Designing a nanobody against a Halobacillus sigma-70 region 2 protein

The target is an RNA polymerase sigma-70 region 2 domain-containing protein from Halobacillus.

Target sequence: MNKDKELLDRISMREKDAFDQLTQKYTFYLHRLISRSIHNPREAETLLTEIFKSIWKTPQHYSREKHVSVGITKACLQLIADTVGNSHEGQKRSPIN

Starting nanobody binder, numbered sequentially along the chain: QVQLQESGGGLVQAGGSLRLSCAASGRTFSIYAMGWFRQAPGKEREFVATITIKFGATYYTDSVKGRFTISRDNAKNTVYLQMNSLKPDDTAVYYCAALVSILADKRRPEGYDYWGQGTQVTVSS

In silico complex, binder last:
């Protein structure tokens, strides 16, 4: 089991330490990814917070991915899309698929 | 731990309008998106529309685009489906649904964690 999946297992057992480690690992990467599209610092921080809240609430959805980093990236890109485009067509493919 | 209650269904003539409401109660802070599915007799439940609660992004199936509008009132934990230019093909039981995970497919019923009881919409010729 790789380190990220181990952290997610511990998060599922409500271990705050594991959540803090995962947060520290991904914060810089996610901030950089968000900032490509979201230029307002408060909005970027809001998206970052929402990603980590999602991981805390439903770590099992991230454990299903072959690579946890892929799942975290997909969630980030979905949130960016939801923030930038408030009125989406229902059949549009995600940029990452 | 989340309860959903639909209202606003009924009988309407083709070309008419209806507005559906769905009120959420319980642990509503966990909800990422709320939306509507419909099921006609003998058919599978199909996606109609969804809205993300925090950011207000909307998604529609093709057959309702330009006719249906989904909206939200976060203070009331309620979403609405304004249905205009109704057609007999829109006849179905309409179900409200709530989705917790950002990663879940908003267009698939399997992605939704909570469901209402349904409200009948009947569009006559």
């Amino acid at each position: 089991m790789n380190k990220d999946k181990e952290l997610l297992d511990r998060i599922s057992m409500r271990e705050k330490d594991a959540f803090d480690q995962l947060t520290q690992k991904y914060t810089f990467y996610l901030h950089r990814l968000i900032s490509r599209s979201i230029h307002n610092p408060r909005e970027a921080e809001t998206l970052l917070t929402e990603i980590f809240k999602s991981i805390w609430k439903t770590p099992q959805h991230y454990s299903r991915e072959k690579h946890v980093s892929v799942g975290i990236t997909k969630a980030c890109l979905q949130l960016i899309a939801d923030t930038v485009g408030n009125s989406h067509e229902g059949q549009k493919r995600s940029p990452i698929n | 731990q989340v309860q959903l209650q639909e209202s606003g269904g009924g009988l309407v003539q083709a070309g008419g309008s209806l507005r559906l409401s769905c009120a959420a109660s319980g642990r509503t802070f966990s909800i990422y998106a709320m939306g509507w599915f419909r099921q006609a007799p003998g058919k599978e439940r199909e996606f109609v529309a969804t809205i993300t609660i925090k950011f207000g992004a909307t998604y529609y199936t093709d057959s309702v685009k330009g006719r249906f509008t989904i909206s939200r009132d976060n203070a009331k934990n309620t979403v609405y489906l304004q249905m205009n230019s109704l057609k007999p093909d829109d006849t179905a039981v309409y179900y409200c649904a709530a989705l917790v995970s950002i990663l879940a497919d908003k267009r698939r019923p399997e992605g939704y964690d909570y469901w209402g009881q349904g409200t009948q919409v009947t569009v006559s010729s």

All structures and binding outcomes here are computed predictions, not measurements.

1. Problem: How does K54N, in the binder's CDR2, compare with the starting design? Solution: It is predicted to be neutral, so the starting design remains the parent, the best design so far. A salt bridge to target E50 becomes a hydrogen bond. The pose shifts, and binder I51, G56 and T58 gain contacts at target S87 and E89, which may offset the lost charge pairing.

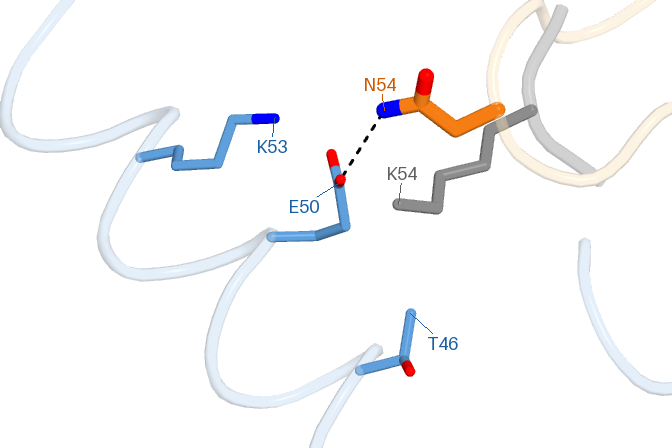
K54N near target T46, E50 and K53, with the old side chain gray, the new one orange and target residues blue. Each close-up shows one of several predicted models, with close polar atoms joined by dashes; the description keeps to bonds found in a majority of the models.

2. Problem: What follows from A57K in CDR2? Solution: This is a predicted gain, and the candidate becomes the parent. Alanine touches target D82 and N86; lysine keeps the D82 contact, and a shift in pose brings binder T52 against D82 too. A positive side chain plausibly suits this acidic spot, although no salt bridge appears.

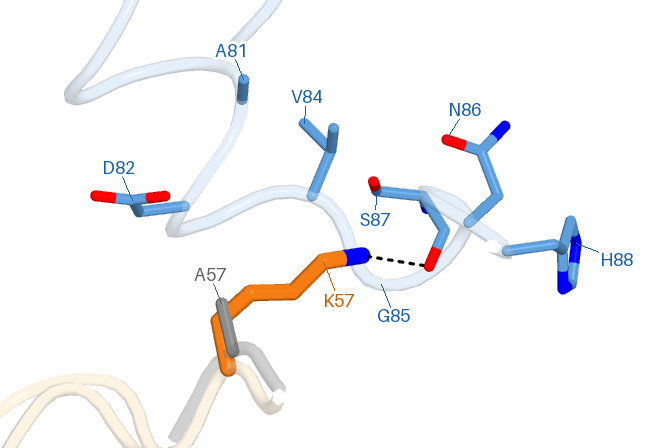
A57K beside the target stretch from A81 to H88.

3. Problem: How does Y32F + L103P, in CDR1 and CDR3, fare? Solution: The pair is predicted to be severely damaging and is dropped. In the parent, binder Y32 touches target L79 and hydrogen-bonds to D82, while binder L103 rests against target H61, Y62, K74 and A75. The candidate cannot be placed reliably. Phenylalanine lacks the hydroxyl and proline constrains the loop, so either could be responsible.

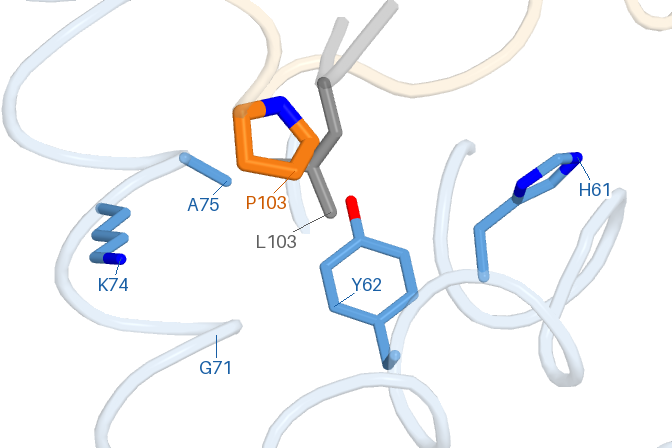
L103P with target H61, Y62, G71, K74 and A75.

4. Problem: What is the effect of S30N + T52F, in CDR1 and CDR2? Solution: The result is a large predicted loss, and the parent stands. Binder N30 meets target K57 more fully than serine does, and F52 still touches target D82. The pose moves, however: binder K57 bonds to the backbone of target A81, while binder Y59 loses its hydrogen bond to D82. The bulky ring may crowd that aspartate, but neither swap is tested alone.

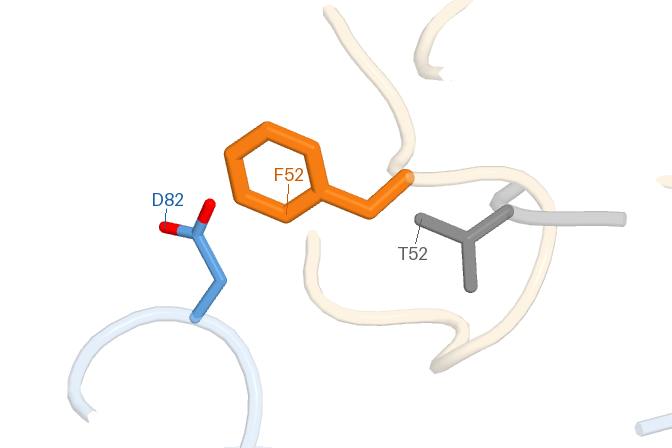
T52F beside target D82.

5. Problem: Does K54S + S101N, in CDR2 and CDR3, change the prediction? Solution: The pair is predicted to be beneficial and is carried forward. Binder S54 replaces the salt bridge to target E50 with a hydrogen bond and removes a positive charge near target K53, perhaps easing repulsion. Binder N101 touches target H61 without serine's hydrogen bond. Binder F55 trades target E50 and L79 for E43 and D82, and binder K106 loses its salt bridge to D82. The credit cannot be divided, and removing the lysine through K54N is only neutral.

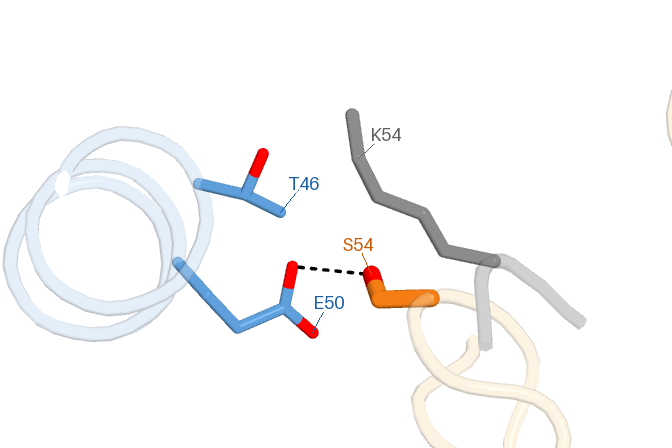
K54S with target T46 and E50.

6. Problem: What happens with K57L in the binder's CDR2? Solution: It is predicted to be strongly deleterious, so lysine stays. The parent's K57 lies against target D82 and hydrogen-bonds to the backbone of V84; with leucine, no dependable pose emerges. A branched, nonpolar side chain probably fits this polar site poorly, even though small alanine is accommodated in the starting design.

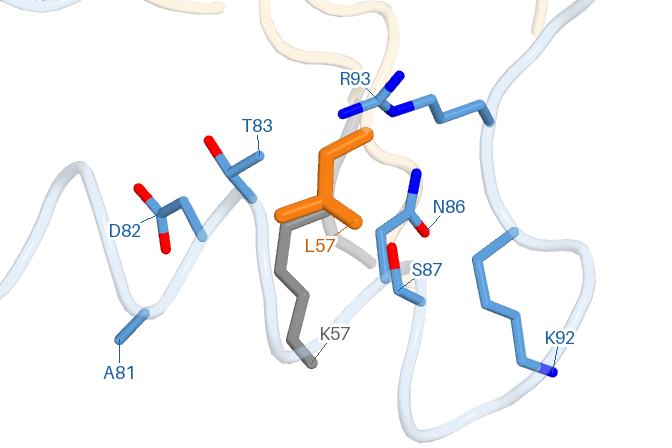
K57L among target residues including A81, D82, T83 and N86.

7. Problem: How does T58H in the binder's CDR2 compare with the parent? Solution: It is predicted to be tolerated, with no real change, and is not adopted. Threonine has no consistent partner, whereas histidine touches target N86 and bonds to it through side chain and backbone. Binder V100 also gains contact with target T58, but binder Y59 loses its hydrogen bond to target Q78. These changes may cancel.

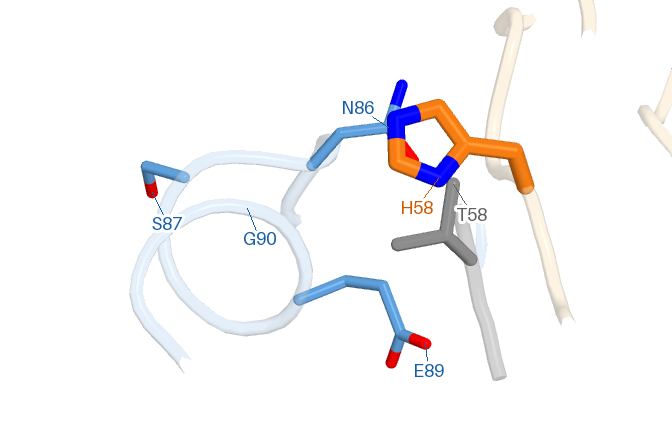
T58H with target N86, S87, E89 and G90.

8. Problem: What comes of S54G + T58N, both in the binder's CDR2? Solution: A large predicted loss leaves the parent in place. Glycine gives up the hydrogen bond to target E50, and asparagine only grazes target S87. In the shifted pose, binder F55 leaves target D82 and binder Y59 loses its bond to Q78, although binder K106 regains its salt bridge. A looser loop without its E50 anchor is one possible cause, but the swaps are not separated.

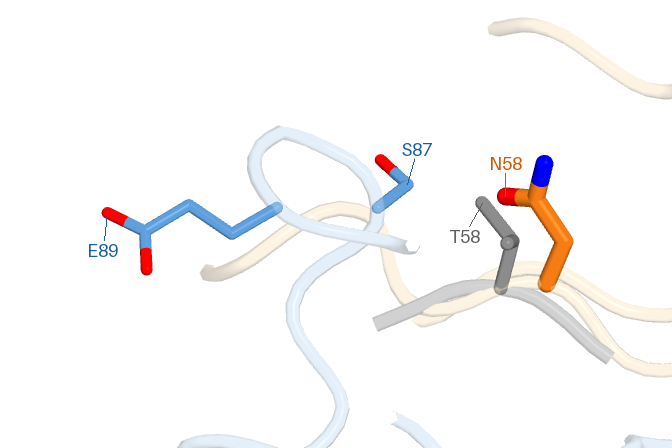
T58N near target S87 and E89.

9. Problem: Consider I31E + L103K, in CDR1 and CDR3. What is the outcome? Solution: The candidate is predicted to be highly damaging and is set aside. Binder I31 has no regular target contact, while L103 sits against target K74 and A75. No trustworthy pose is found after the swaps. Lysine might be repelled by K74, though I31E could also contribute.

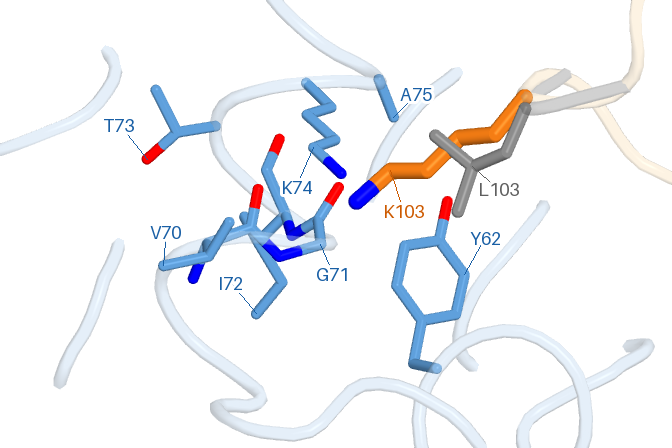
L103K, laid onto the parent's pose, with target Y62 and V70 to A75.

10. Problem: What does I102V in CDR3 do? Solution: It brings a predicted loss, so isoleucine is retained. Valine touches the same target residues, A75, Q78 and L79. Elsewhere, the backbone of binder F29 bonds to target K53, and binder S54 settles against target E50. The contacts show no obvious cause, but valine, one carbon smaller, may fill this largely nonpolar patch less well.

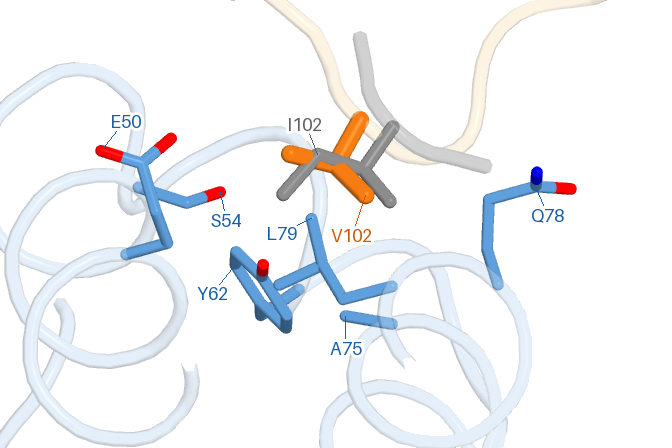
I102V with target residues including A75, Q78 and L79.

11. Problem: How does N101T in CDR3 fare? Solution: The swap is predicted to be deleterious and is not kept. Threonine preserves the contact with target H61 and adds a hydrogen bond to it, so the contacts do not account for the result. An extra hydrogen bond need not improve a design.

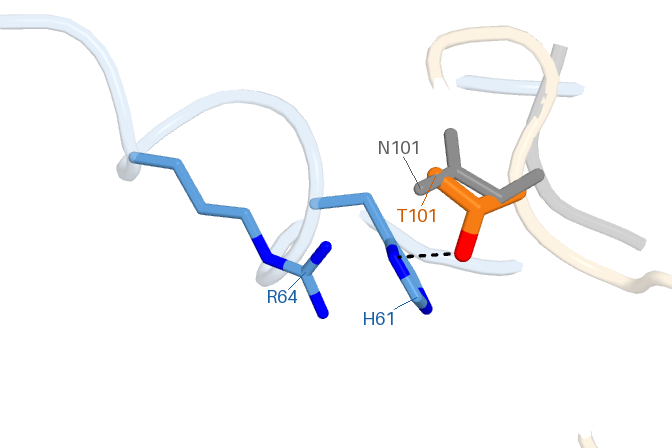
N101T beside target H61 and R64.

12. Problem: What is expected from I102V + K106G, both in CDR3? Solution: The predicted loss is large, and the parent is unchanged. Binder I102 normally lies against target A75, Q78 and L79, and binder K106 hydrogen-bonds to Q78. The candidate has no reliable pose. Since I102V alone costs less, K106G probably adds to the damage by removing that bond or loosening the loop.

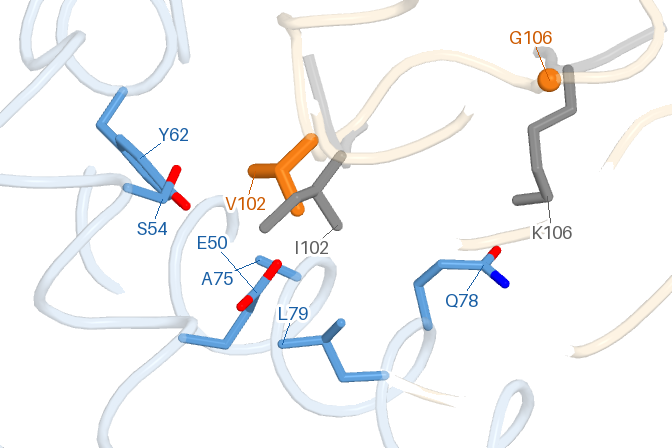
I102V + K106G, laid onto the parent's pose, near target A75, Q78 and L79.

13. Problem: What is the effect of L103E in CDR3? Solution: It is predicted to be severely deleterious, and leucine remains. The modelled complex becomes uncertain without leucine against target K74 and A75. Glutamate might seem a natural partner for K74, but the site probably needs nonpolar contact with alanine and the lysine's hydrocarbon stem.

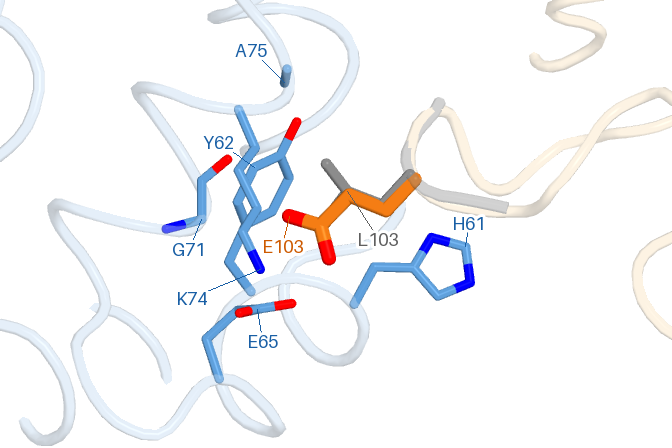
L103E, laid onto the parent's pose, near target H61, Y62, K74 and A75.

14. Problem: How does S54Y in the binder's CDR2 perform? Solution: A large predicted loss results, so serine stays. Tyrosine still hydrogen-bonds to target E50 and also leans against it, but neighbouring binder F55 loses contact with target E43. The rigid ring may disturb F55 in a way that serine, asparagine and flexible lysine do not.

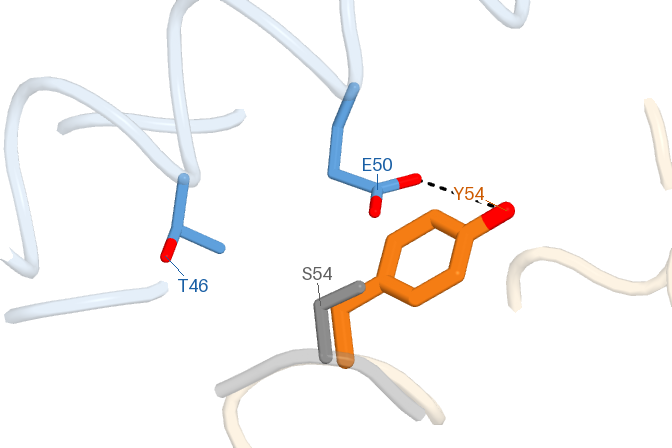
S54Y with target T46 and E50.

15. Problem: What follows from F29S in CDR1? Solution: It is predicted to be advantageous, and the candidate becomes the parent. Phenylalanine rests against target K57; serine hydrogen-bonds to that lysine and, through its backbone, to target K53. The backbone of binder F55 also gains a bond to target N86. A small polar residue seems to suit these lysines better than an aromatic ring.

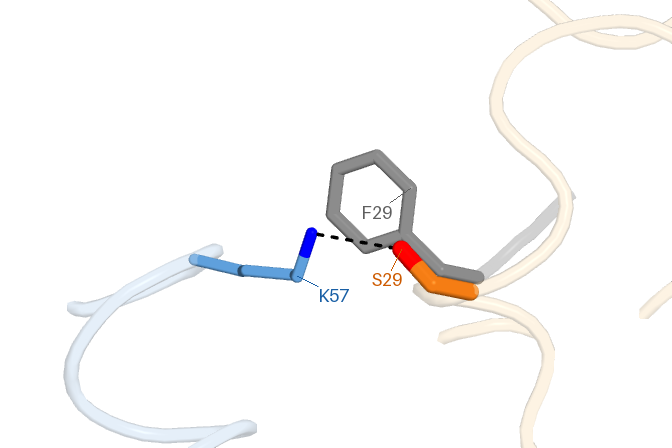
F29S beside target K57.

16. Problem: How does T52G + L103I, in CDR2 and CDR3, compare? Solution: The pair is predicted to be very damaging and is discarded. The parent's T52 touches target D82, and its L103 touches target K74 and A75; the candidate's placement is unresolved. Glycine removes a side chain and isoleucine moves a branch closer to the backbone, and either could spoil the fit.

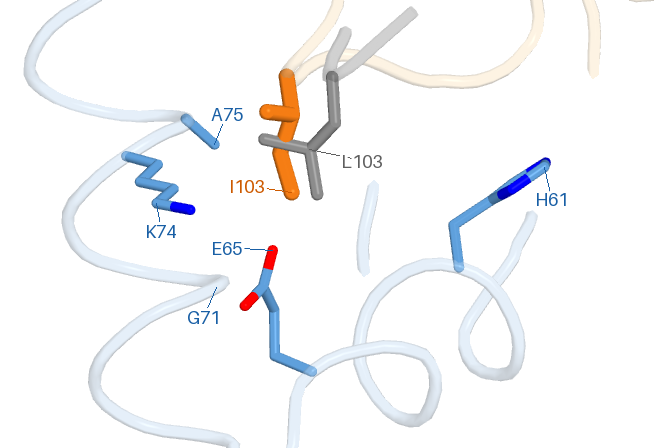
L103I with target H61, E65, G71, K74 and A75.

17. Problem: What does V100W in CDR3 do? Solution: This swap gives a predicted loss and is not carried forward. Valine only brushes target T58 and H61, whereas tryptophan presses against target K57. The pose shifts, and binder S29 loses its hydrogen bond to that lysine, suggesting that the large ring competes with S29.

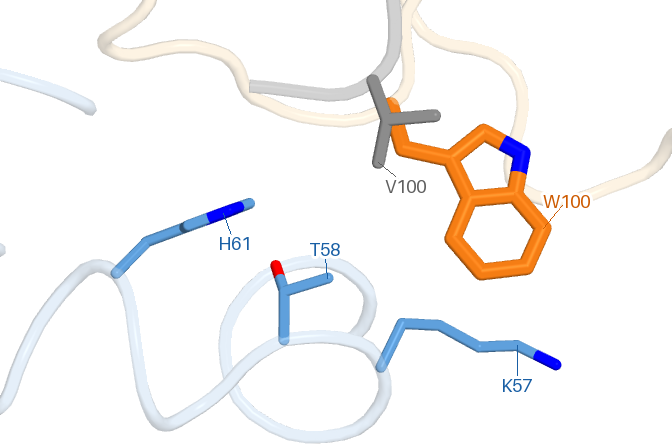
V100W with target K57, T58 and H61.

18. Problem: What comes of Y32K + F55L, in CDR1 and CDR2? Solution: The candidate is predicted to be strongly deleterious, and the parent stands. Binder Y32 touches target L79 and bonds to D82, while binder F55 spans target E43, T46, L47, D82 and T83. No credible pose remains. Both swaps remove an aromatic surface, and their separate costs are unknown.

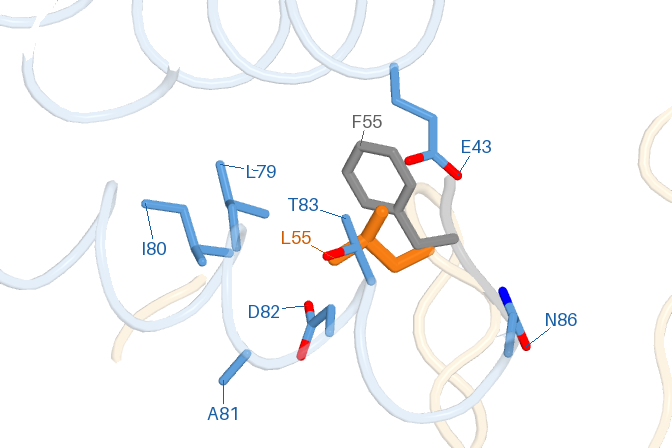
F55L, laid onto the parent's pose, with target E43, L79 to T83 and N86.

The best design is candidate 15, which carries F29S + K54S + A57K + S101N. It shows a large predicted gain over the start, and its interface is modelled with confidence.

Final binder sequence: QVQLQESGGGLVQAGGSLRLSCAASGRTSSIYAMGWFRQAPGKEREFVATITISFGKTYYTDSVKGRFTISRDNAKNTVYLQMNSLKPDDTAVYYCAALVNILADKRRPEGYDYWGQGTQVTVSS

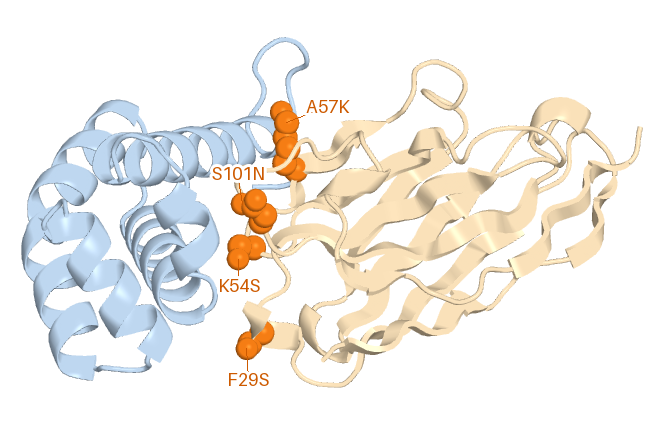
The whole final complex, with the target pale blue, the binder pale orange and the side chains that differ from the start as orange spheres.

The predictions favor a binder that surrounds target D82, with hydrogen bonds from Y32 and Y59 and contacts from T52, F55 and K57. At binder position 57, lysine is preferred to alanine and strongly to leucine. Aromatic Y32 and F55 cover neighbouring helical surface and appear worth keeping, although neither is swapped alone.

On target K74, A75, Q78 and L79, the predictions favor nonpolar side chains, specifically binder I102 and L103. Small polar residues suit the other sites: binder S29 for target K53 and K57, binder S54 for target E50, and asparagine over threonine at binder position 101 for target H61.

The predictions argue against large rings at binder positions 54 and 100, a shorter side chain at 102 and glutamate at 103. Other replacements at 103, and glycine at 52, 54 or 106, are suspect, but are seen only in paired swaps. Added contacts do not reliably bring a predicted gain, especially when they displace existing ones.